User: What chemical problem does this site on naphthalene 1,2-dioxygenase from Paraburkholderia aromaticivorans pose for a nanobody?

Reply: It mixes exposed strand backbone, which needs hydrogen-bond partners, with greasy side chains and with glutamates that are costly to bury. All structures and binding outcomes here are computed, not measured.

User: Here is the target: MQESALFIGNLTDIADQDVSRFNVHGVDIAVYRVGDEVFATSNICTHGKAFLSDGYFENFEIECPLHQGRFDVRSGAALCKPLTEDLATYRVEIVEGHVYLEFPCSNN

And the starting nanobody: QVQLVESGGGLVQAGGSLRLSCTASGRTFSTIAMAWFRQAPGKERDRVSAISKSGDRTWYHDSVKGRFTISRDNAKNTVYLQMNSLKPEDTAVYYCAALVLDDDDPDILHLYWGQGTQVTVSS

Backbone model:
Amino acid sequence: MQESALFIGNLTDIADQDVSRFNVHGVDIAVYRVGDEVFATSNICTHGKAFLSDGYFENFEIECPLHQGRFDVRSGAALCKPLTEDLATYRVEIVEGHVYLEFPCSNN
Amino acid sequence: QVQLVESGGGLVQAGGSLRLSCTASGRTFSTIAMAWFRQAPGKERDRVSAISKSGDRTWYHDSVKGRFTISRDNAKNTVYLQMNSLKPEDTAVYYCAALVLDDDDPDILHLYWGQGTQVTVSS
Repeated sequence: MQESALFIGNLTDIADQDVSRFNVHGVDIAVYRVGDEVFATSNICTHGKAFLSDGYFENFEIECPLHQGRFDVRSGAALCKPLTEDLATYRVEIVEGHVYLEFPCSNN
Repeated sequence: QVQLVESGGGLVQAGGSLRLSCTASGRTFSTIAMAWFRQAPGKERDRVSAISKSGDRTWYHDSVKGRFTISRDNAKNTVYLQMNSLKPEDTAVYYCAALVLDDDDPDILHLYWGQGTQVTVSS
């Protein structure tokens, strides 16, 4: 079984304890760093048209700047009202300090 | 292309130990970074540990640090995961992964997966 992932940057260039915005193959992606771990979700809040990269990131939770809804960045899970849909998540791999984003739409 | 075969899983009581092995073929093993992942029912596949191609750098998820040790034997094309002080929370299918840069495009990483080996830790 084989999957592929695209280099998006070096770990040291991704702001620690923060969210960053990436465009990956035309998809708007929010990337979150906590030390040696990196997570990725859609950058578009499911409740309203707002960018999560403009929100507050703390304790693995991202707060949407428009409606203050929160999501767990590890699972995409919507954590409180008024949220009704989970975020899309994307697998991230780190190899010797290089960060790769895996897209799930490829068939092997 | 890389083929991976995991072994060493099984049922063990909490506090016990298991050693997982993963043998690789199809590409020069010393050029491949290796990792172990695990997937519990209903959860995403999570990275547990990783080792550089030479074996000189290792990484561990905080939940296993101090209990698990990754190693490799490049002469035997094998990566190992020594799992000590096992907890019921470690119950999962464990997957070996090979991490290989594309031959032509250095921005593309290929991930090759084994079939997985079940580890079950009972209380």

Numbering is sequential along each chain, and edits are always in the binder. In CDR3, Leu109 bonds to target Ala5's backbone and packs against Val95 and Tyr100, while Leu111 bonds to target Glu3's backbone and touches Glu93. His110 hydrogen-bonds to target Gln2 and Ser4, and Tyr112 rests on that glutamine. Should Leu109Ile, His110Lys, Leu111Asn and Tyr112Leu go into affinity maturation?

Reply: No; predicted binding falls sharply, with no reliable pose. This stretch pairs with the target like an extra strand, which the combined edits may disrupt.

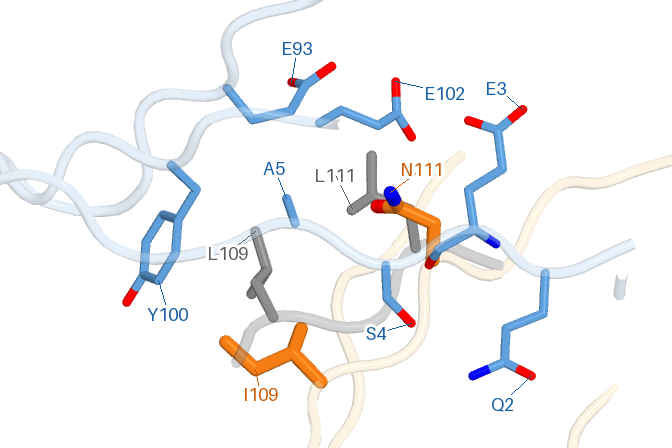
Leu109Ile and Leu111Asn, overlaid on the earlier pose near target Glu3 and Ala5, with old side chains gray, new ones orange and target residues blue. Dashes in these pictures mark polar contacts in a single prediction; a bond that most other predictions lack is treated as absent in the text.

User: CDR3's Asp107 packs against target Phe7 and bonds to its backbone. Would Asp107Gln with Leu109Glu, Leu111Asn and Tyr112Gln be a step backward?

Reply: Yes, predicted binding worsens greatly and the placement is uncertain. Swapping both leucines for polar residues probably sacrifices nonpolar packing.

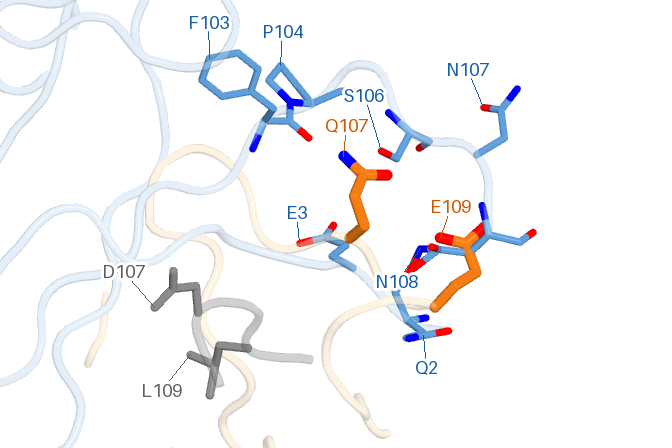
Leu109Glu and Asp107Gln on the earlier pose, with target Gln2, Glu3 and Phe103.

User: Neighboring Ile108 grazes target Ser4, Ala5 and Leu6. Rate Asp107Glu, Ile108Gly and Tyr112His for affinity.

Reply: Strongly negative, most likely: no dependable complex is predicted. Glycine might make the pairing strand too flexible.

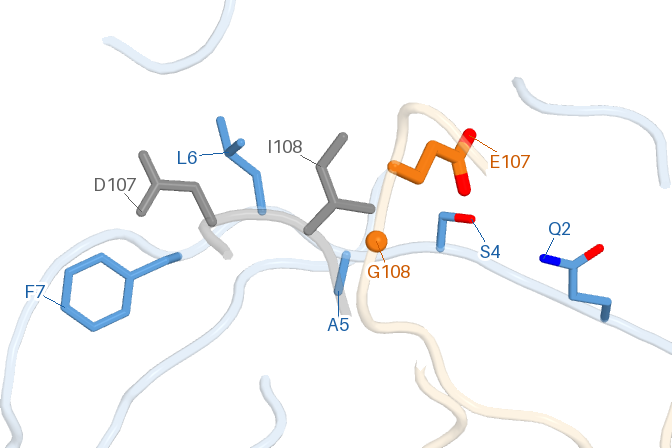
Asp107Glu and Ile108Gly on the earlier pose, near target Leu6 and Phe7.

User: Lys53 in CDR2 brushes target Glu96. Should Lys53Tyr go forward with His110Tyr, Leu111Phe and Tyr112Lys?

Reply: No; they seem to undermine binding badly, leaving the modelled pose unresolved. The new rings may crowd the paired strands.

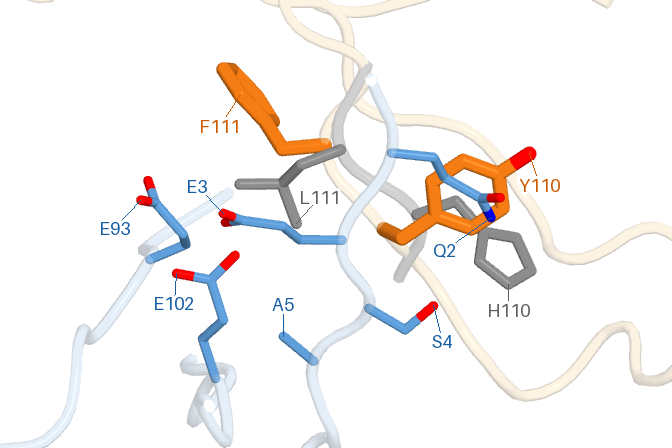
Leu111Phe and His110Tyr on the earlier pose, near target Glu3 and Ser4.

User: Ala33 in CDR1 lightly touches target Val95, and Ser52 in CDR2 grazes target Glu96. Are Ala33Gly, Ser52Thr and Asp107Gly a step backward?

Reply: Yes, predicted binding worsens. Thr52 still grazes Glu96, but Gly33 loses its contact, and Gly107 keeps only the backbone bond to Phe7. Lost packing is a plausible cause.

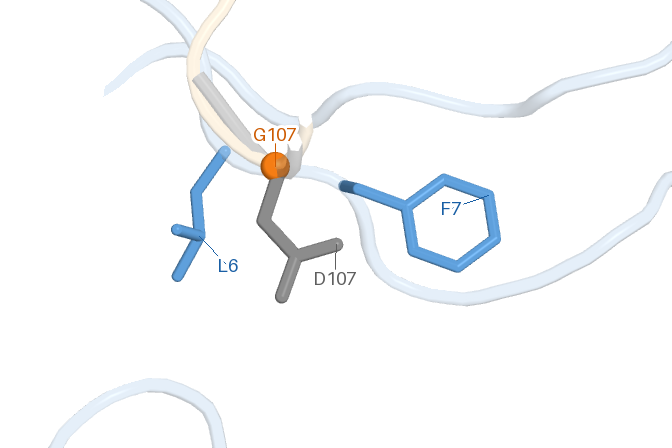
Asp107Gly beside target Leu6 and Phe7.

User: In CDR3, Leu99 packs against target Val95, and Pro106 skims target Tyr100. Rate Leu99Phe, Pro106Trp, Ile108Phe and Leu111Asn.

Reply: Very negative, by prediction, with no trustworthy pose. Losing proline's rigidity while adding bulky rings could reshape the loop.

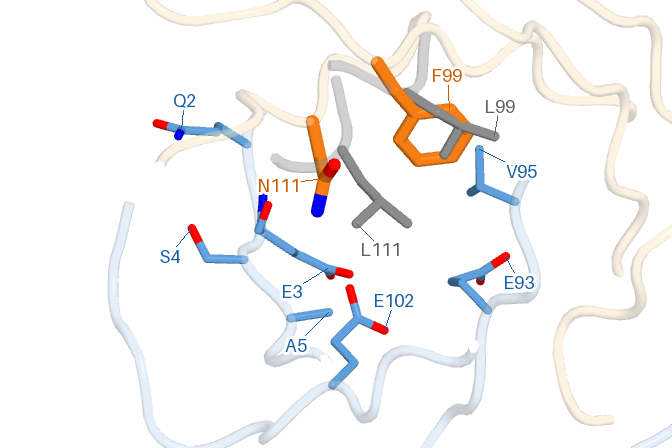
Leu111Asn and Leu99Phe on the earlier pose, near target Glu93 and Val95.

User: Should Leu99Phe, Asp107Tyr, Leu109Thr and Tyr112Asp, facing target Val95, Phe7, Tyr100 and Gln2 respectively, go into maturation?

Reply: No; expected binding drops steeply and no pose is convincing. Threonine may cover the target's Val95 and Tyr100 less well than leucine.

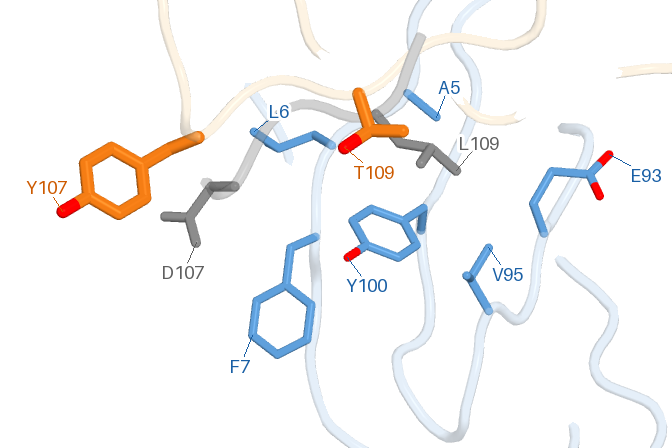
Leu109Thr and Asp107Tyr on the earlier pose, near target Phe7 and Tyr100.

User: Trp59 in CDR2 just reaches target Asp36. Would Trp59Asp, Asp107Tyr and Tyr112Leu set the binder back?

Reply: Yes, a long way in the prediction, which gives no firm placement. Asp59 might repel target Asp36, though no contacts confirm that.

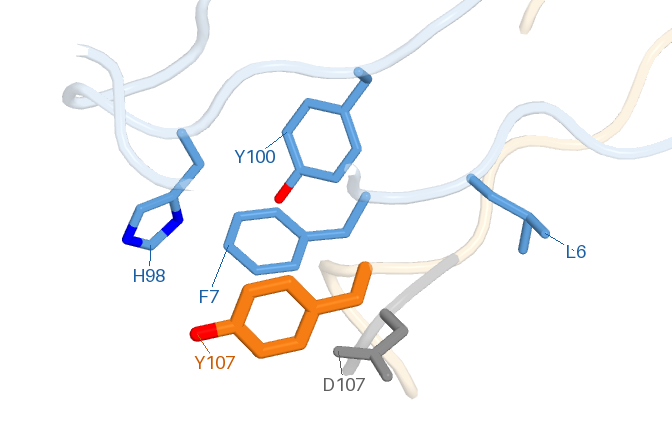
Asp107Tyr near target Leu6, Phe7, His98 and Tyr100.

User: Rate Leu99Tyr and Tyr112Asn, where the old residues rest on target Val95 and Gln2.

Reply: Positive, most likely; this variant becomes the running best on predicted binding. Tyr99 packs against target Val95 and Glu93 and hydrogen-bonds to the latter, Asn112 keeps the Gln2 contact, and Ile108 gains packing on target Phe103. A ring tipped with a hydroxyl plausibly suits a valine beside a carboxylate, though neither edit is tested alone.

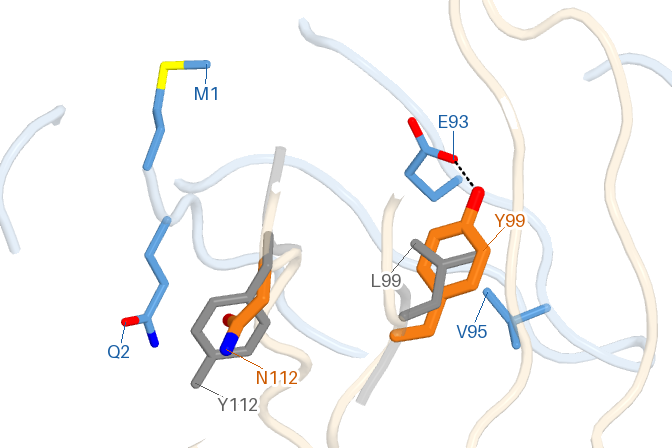
Leu99Tyr and Tyr112Asn with target Gln2, Glu93 and Val95.

User: From that running best, should Tyr99Ala, Ile108Met and Leu111Ile go forward? They alter the residues meeting target Glu93 and Val95, Phe103, and Glu3's backbone.

Reply: No; modelled binding is far poorer, without a credible pose. Alanine can supply neither tyrosine's packing nor its hydrogen bond, which may be the main cost.

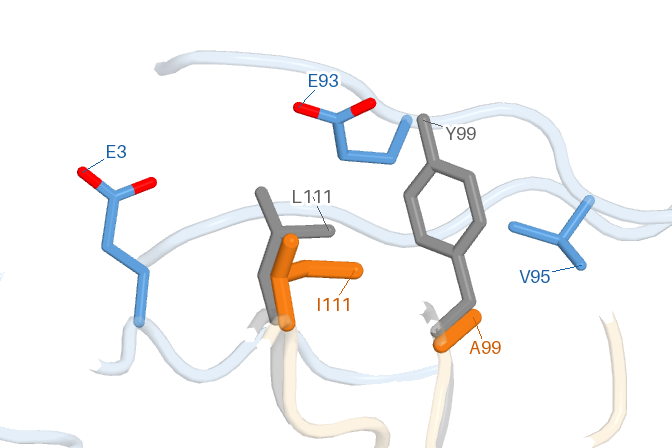
Leu111Ile and Tyr99Ala with target Glu3, Glu93 and Val95.

User: Ser52 now packs against target Glu96, and His110 touches target Gln2 and bonds to Ser4. Are Ser52Thr, Tyr99Glu, His110Tyr and Asn112Ser a step backward?

Reply: Yes, a large predicted one, and the docking is uncertain. Glu99 would bring negative charge toward target Glu93, so repulsion is a reasonable guess.

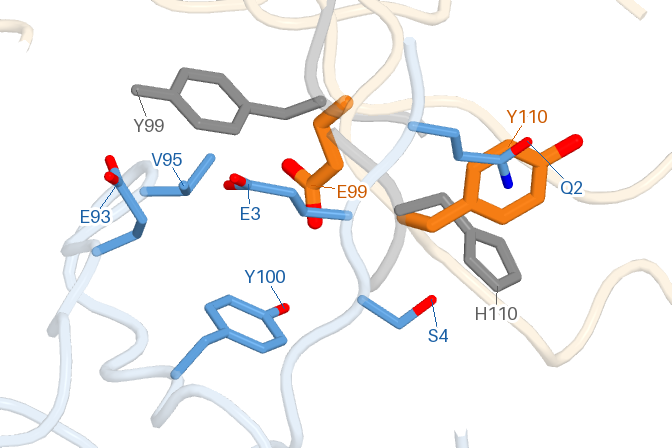
Tyr99Glu and His110Tyr on the earlier pose, near target Ser4 and Glu93.

User: Leu109 still packs against target Tyr100, and it and Leu111 pair with the target's backbone. Rate Leu109Phe and Leu111Ala.

Reply: Heavily negative, most likely, as no stable placement is computed. Phenylalanine may overfill one spot while alanine underfills the other.

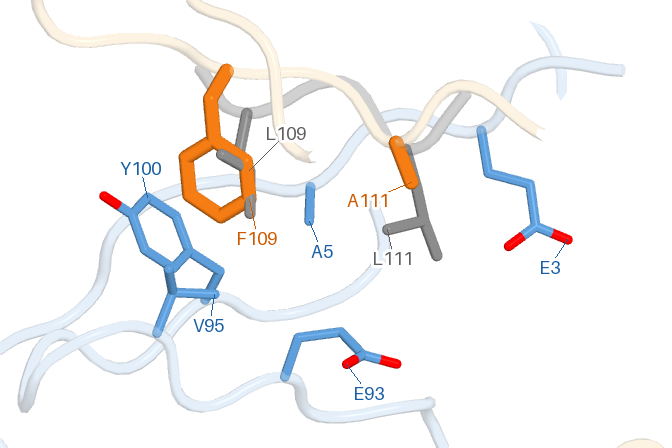
Leu109Phe and Leu111Ala on the earlier pose, near target Glu93 and Tyr100.

User: Should Asp107Trp and His110Tyr, facing target Phe7 and Ser4, go into maturation?

Reply: No; they seem to weaken predicted binding. Trp107 keeps the backbone bond and packing with Phe7. Tyr110 packs against target Gln2 and Ser4 but lacks the hydrogen bond to the serine, a loss the larger rings apparently do not repay.

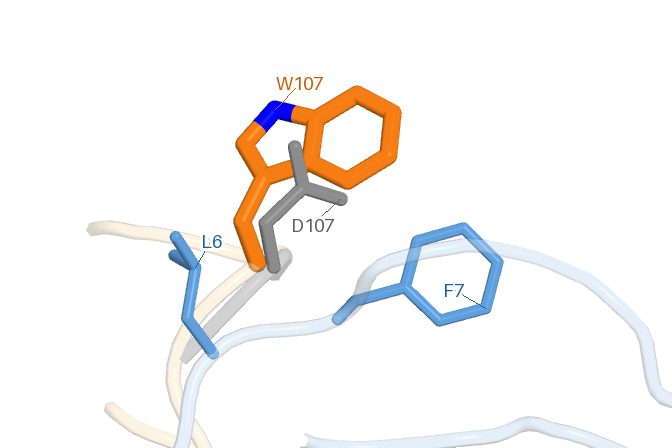
Asp107Trp beside target Leu6 and Phe7.

User: Lys53 now has a backbone hydrogen bond with target Glu96. Would Lys53Tyr with Leu109Thr, at the contact with target Tyr100, be a step backward?

Reply: Yes, predicted binding is much worse, with no settled pose. Threonine may again offer too little nonpolar surface, but removing a positive charge near Glu96 could also matter.

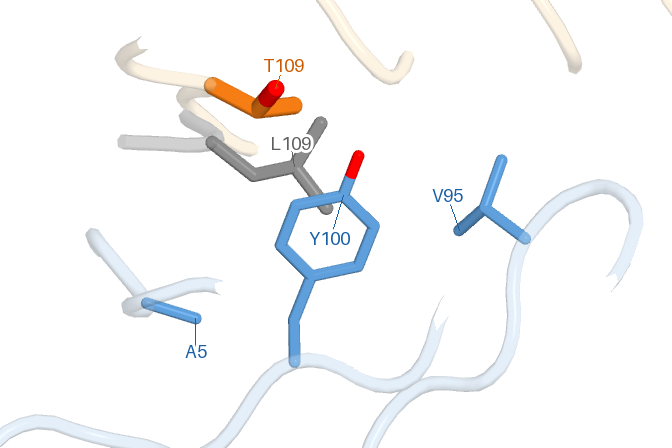
Leu109Thr on the earlier pose, near target Ala5, Val95 and Tyr100.

User: Thr28 in CDR1 has no lasting contact, Ala33 grazes target Val95 and Glu96, and Leu111 bonds to target Glu3. Rate Thr28Asp, Ala33Val and Leu111Ile.

Reply: Positive, by prediction, making this the running best. Val33 packs against Val95 and Glu96, and Ile111 adds packing on target Glu93 while keeping its backbone bond. Framework Phe37 and Trp113 gain packing on target Glu93 and Glu3 respectively, although Lys53 loses its hydrogen bond. Asp28 makes no steady contact, so the branched side chains probably help by filling space. The earlier setback involving Ile111 may reflect its companion edits.

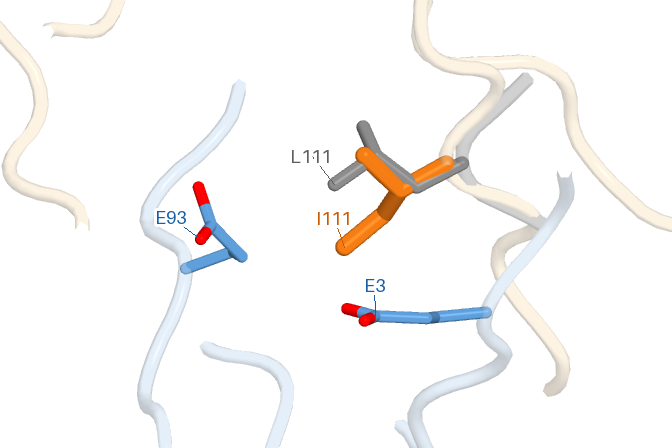
Leu111Ile with target Glu3 and Glu93.

User: In this design, CDR2's Arg57 forms a salt bridge with target Glu96, and Trp59 has no steady contact. Asp107 and His110 still meet target Phe7 and Ser4. Should Arg57Gln, Trp59Ser, Asp107Leu and His110Leu go forward?

Reply: Yes; predicted binding improves, and this becomes the running best. Gln57 and Ser59 have no steady contact, and Leu110 packs against target Gln2, so the salt bridge and the Ser4 bond both go. Leu107 retains the contacts with Phe7. Leucine may suit that ring better than aspartate, but the contacts alone do not explain the gain.

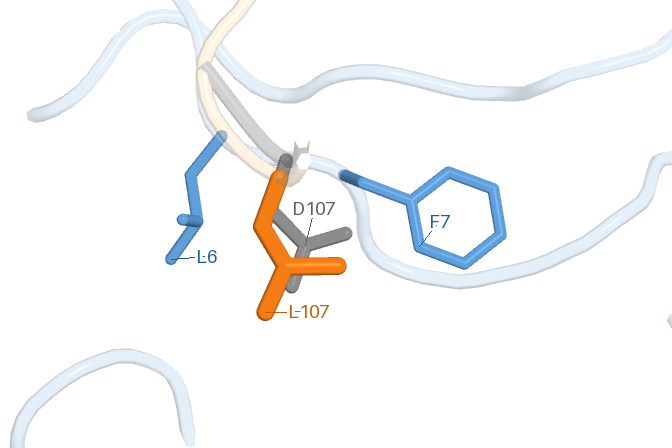
Asp107Leu beside target Leu6 and Phe7.

User: Lys53 only brushes target Glu96, while Tyr99 still bonds to target Glu93. Would Lys53Leu, Tyr99Phe, Leu107Tyr and Leu110Phe be a step backward?

Reply: Yes, a big one in the prediction. Leu53 still brushes Glu96, Tyr107 keeps the contacts with target Phe7, and Phe110 touches target Gln2 and Ser4. Phe99 holds target Val95 but loses Glu93, making the missing hydroxyl a likely contributor.

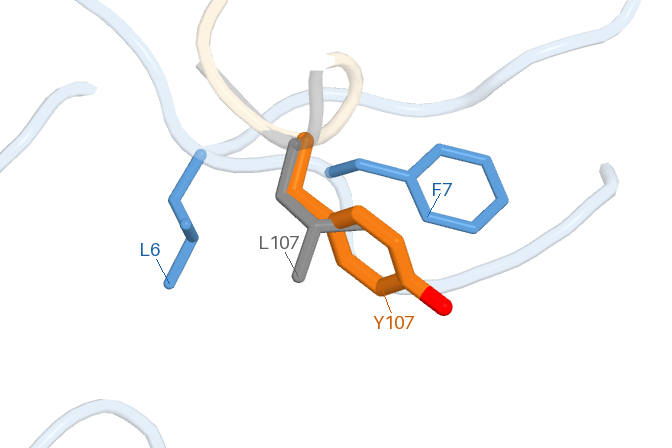
Leu107Tyr beside target Leu6 and Phe7.

User: Ile108 now just skims target Ser4, Ala5 and Leu6, and Leu109 rests on target Tyr100. Rate Ile108Phe and Leu109Phe.

Reply: Sharply negative, most likely; the predicted pose is unreliable. Adjacent rings may be too bulky for close strand pairing.

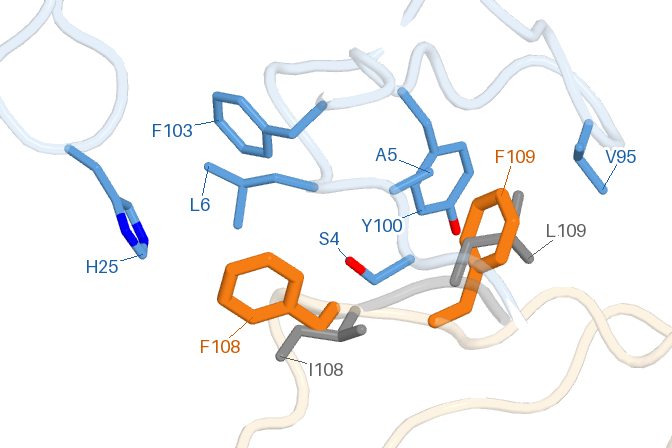
Leu109Phe and Ile108Phe on the earlier pose, near target Ala5 and Tyr100.

User: Asp103 in CDR3 has no steady contact, Leu110 touches target Gln2, and Ile111 packs against target Glu93. Should Asp103Leu, Leu110Lys and Ile111Leu go into maturation?

Reply: No; expected binding is far weaker. Leu103 stays out of contact and Lys110 still touches Gln2. Leu111 keeps its backbone bond, but it and Phe37 lose Glu93. Binder Leu101 also leaves target Tyr100, and Trp113 loses its backbone bond to target Met1, suggesting a widespread loosening.

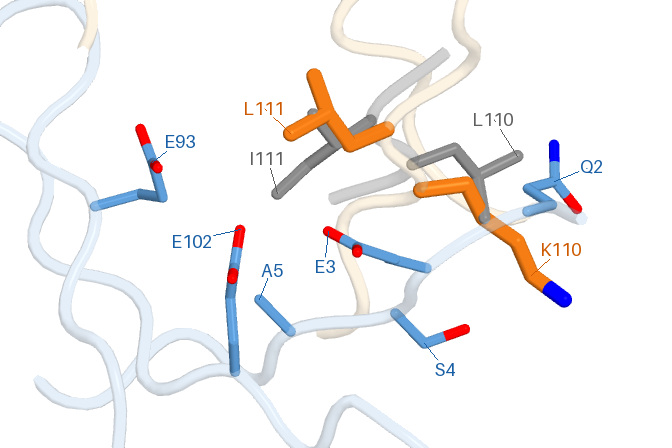
Ile111Leu and Leu110Lys with target Gln2, Glu3 and Glu93.

User: Which design is best overall?

Reply: The one carrying Thr28Asp, Ala33Val, Arg57Gln, Trp59Ser, Leu99Tyr, Asp107Leu, His110Leu, Leu111Ile and Tyr112Asn. Its predicted binding is far better than the start's, with a confidently modelled interface.

Its sequence is: QVQLVESGGGLVQAGGSLRLSCTASGRDFSTIVMAWFRQAPGKERDRVSAISKSGDQTSYHDSVKGRFTISRDNAKNTVYLQMNSLKPEDTAVYYCAAYVLDDDDPLILLINWGQGTQVTVSS

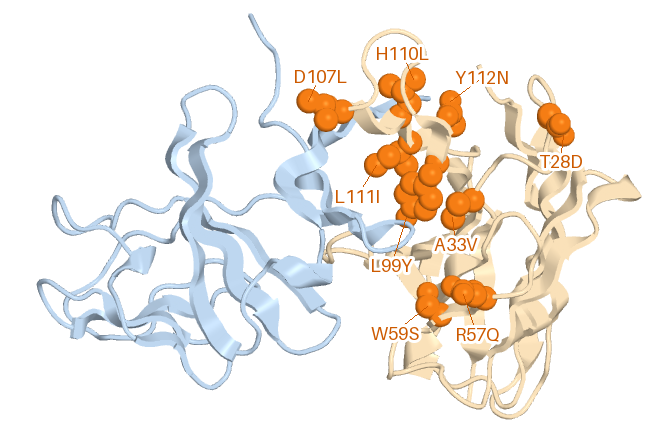
The final complex, with the target pale blue, the binder pale orange and changed side chains as orange spheres.

User: What does this target want from a binder?

Reply: The predictions favor strand pairing, with the backbones of binder Leu107, Leu109, Ile111 and Trp113 bonding to target Phe7, Ala5, Glu3 and Met1. They favor medium aliphatic side chains at binder positions 107 through 111, with Leu101 and Leu109 against target Tyr100, and Val33 against target Val95.

Target Glu93 is favored with both packing and polar partners: binder Phe37 and Ile111 flank it, Tyr99 hydrogen-bonds to it, and framework Arg47 forms a salt bridge. Binder Asn112 hydrogen-bonds to target Gln2, while the salt bridge to target Glu96 appears dispensable.

They disfavor replacing binder Leu109, losing the hydroxyl of Tyr99, and putting glycine or aromatic rings at positions 107 through 111. Because every variant combines edits, each single-position preference remains an inference.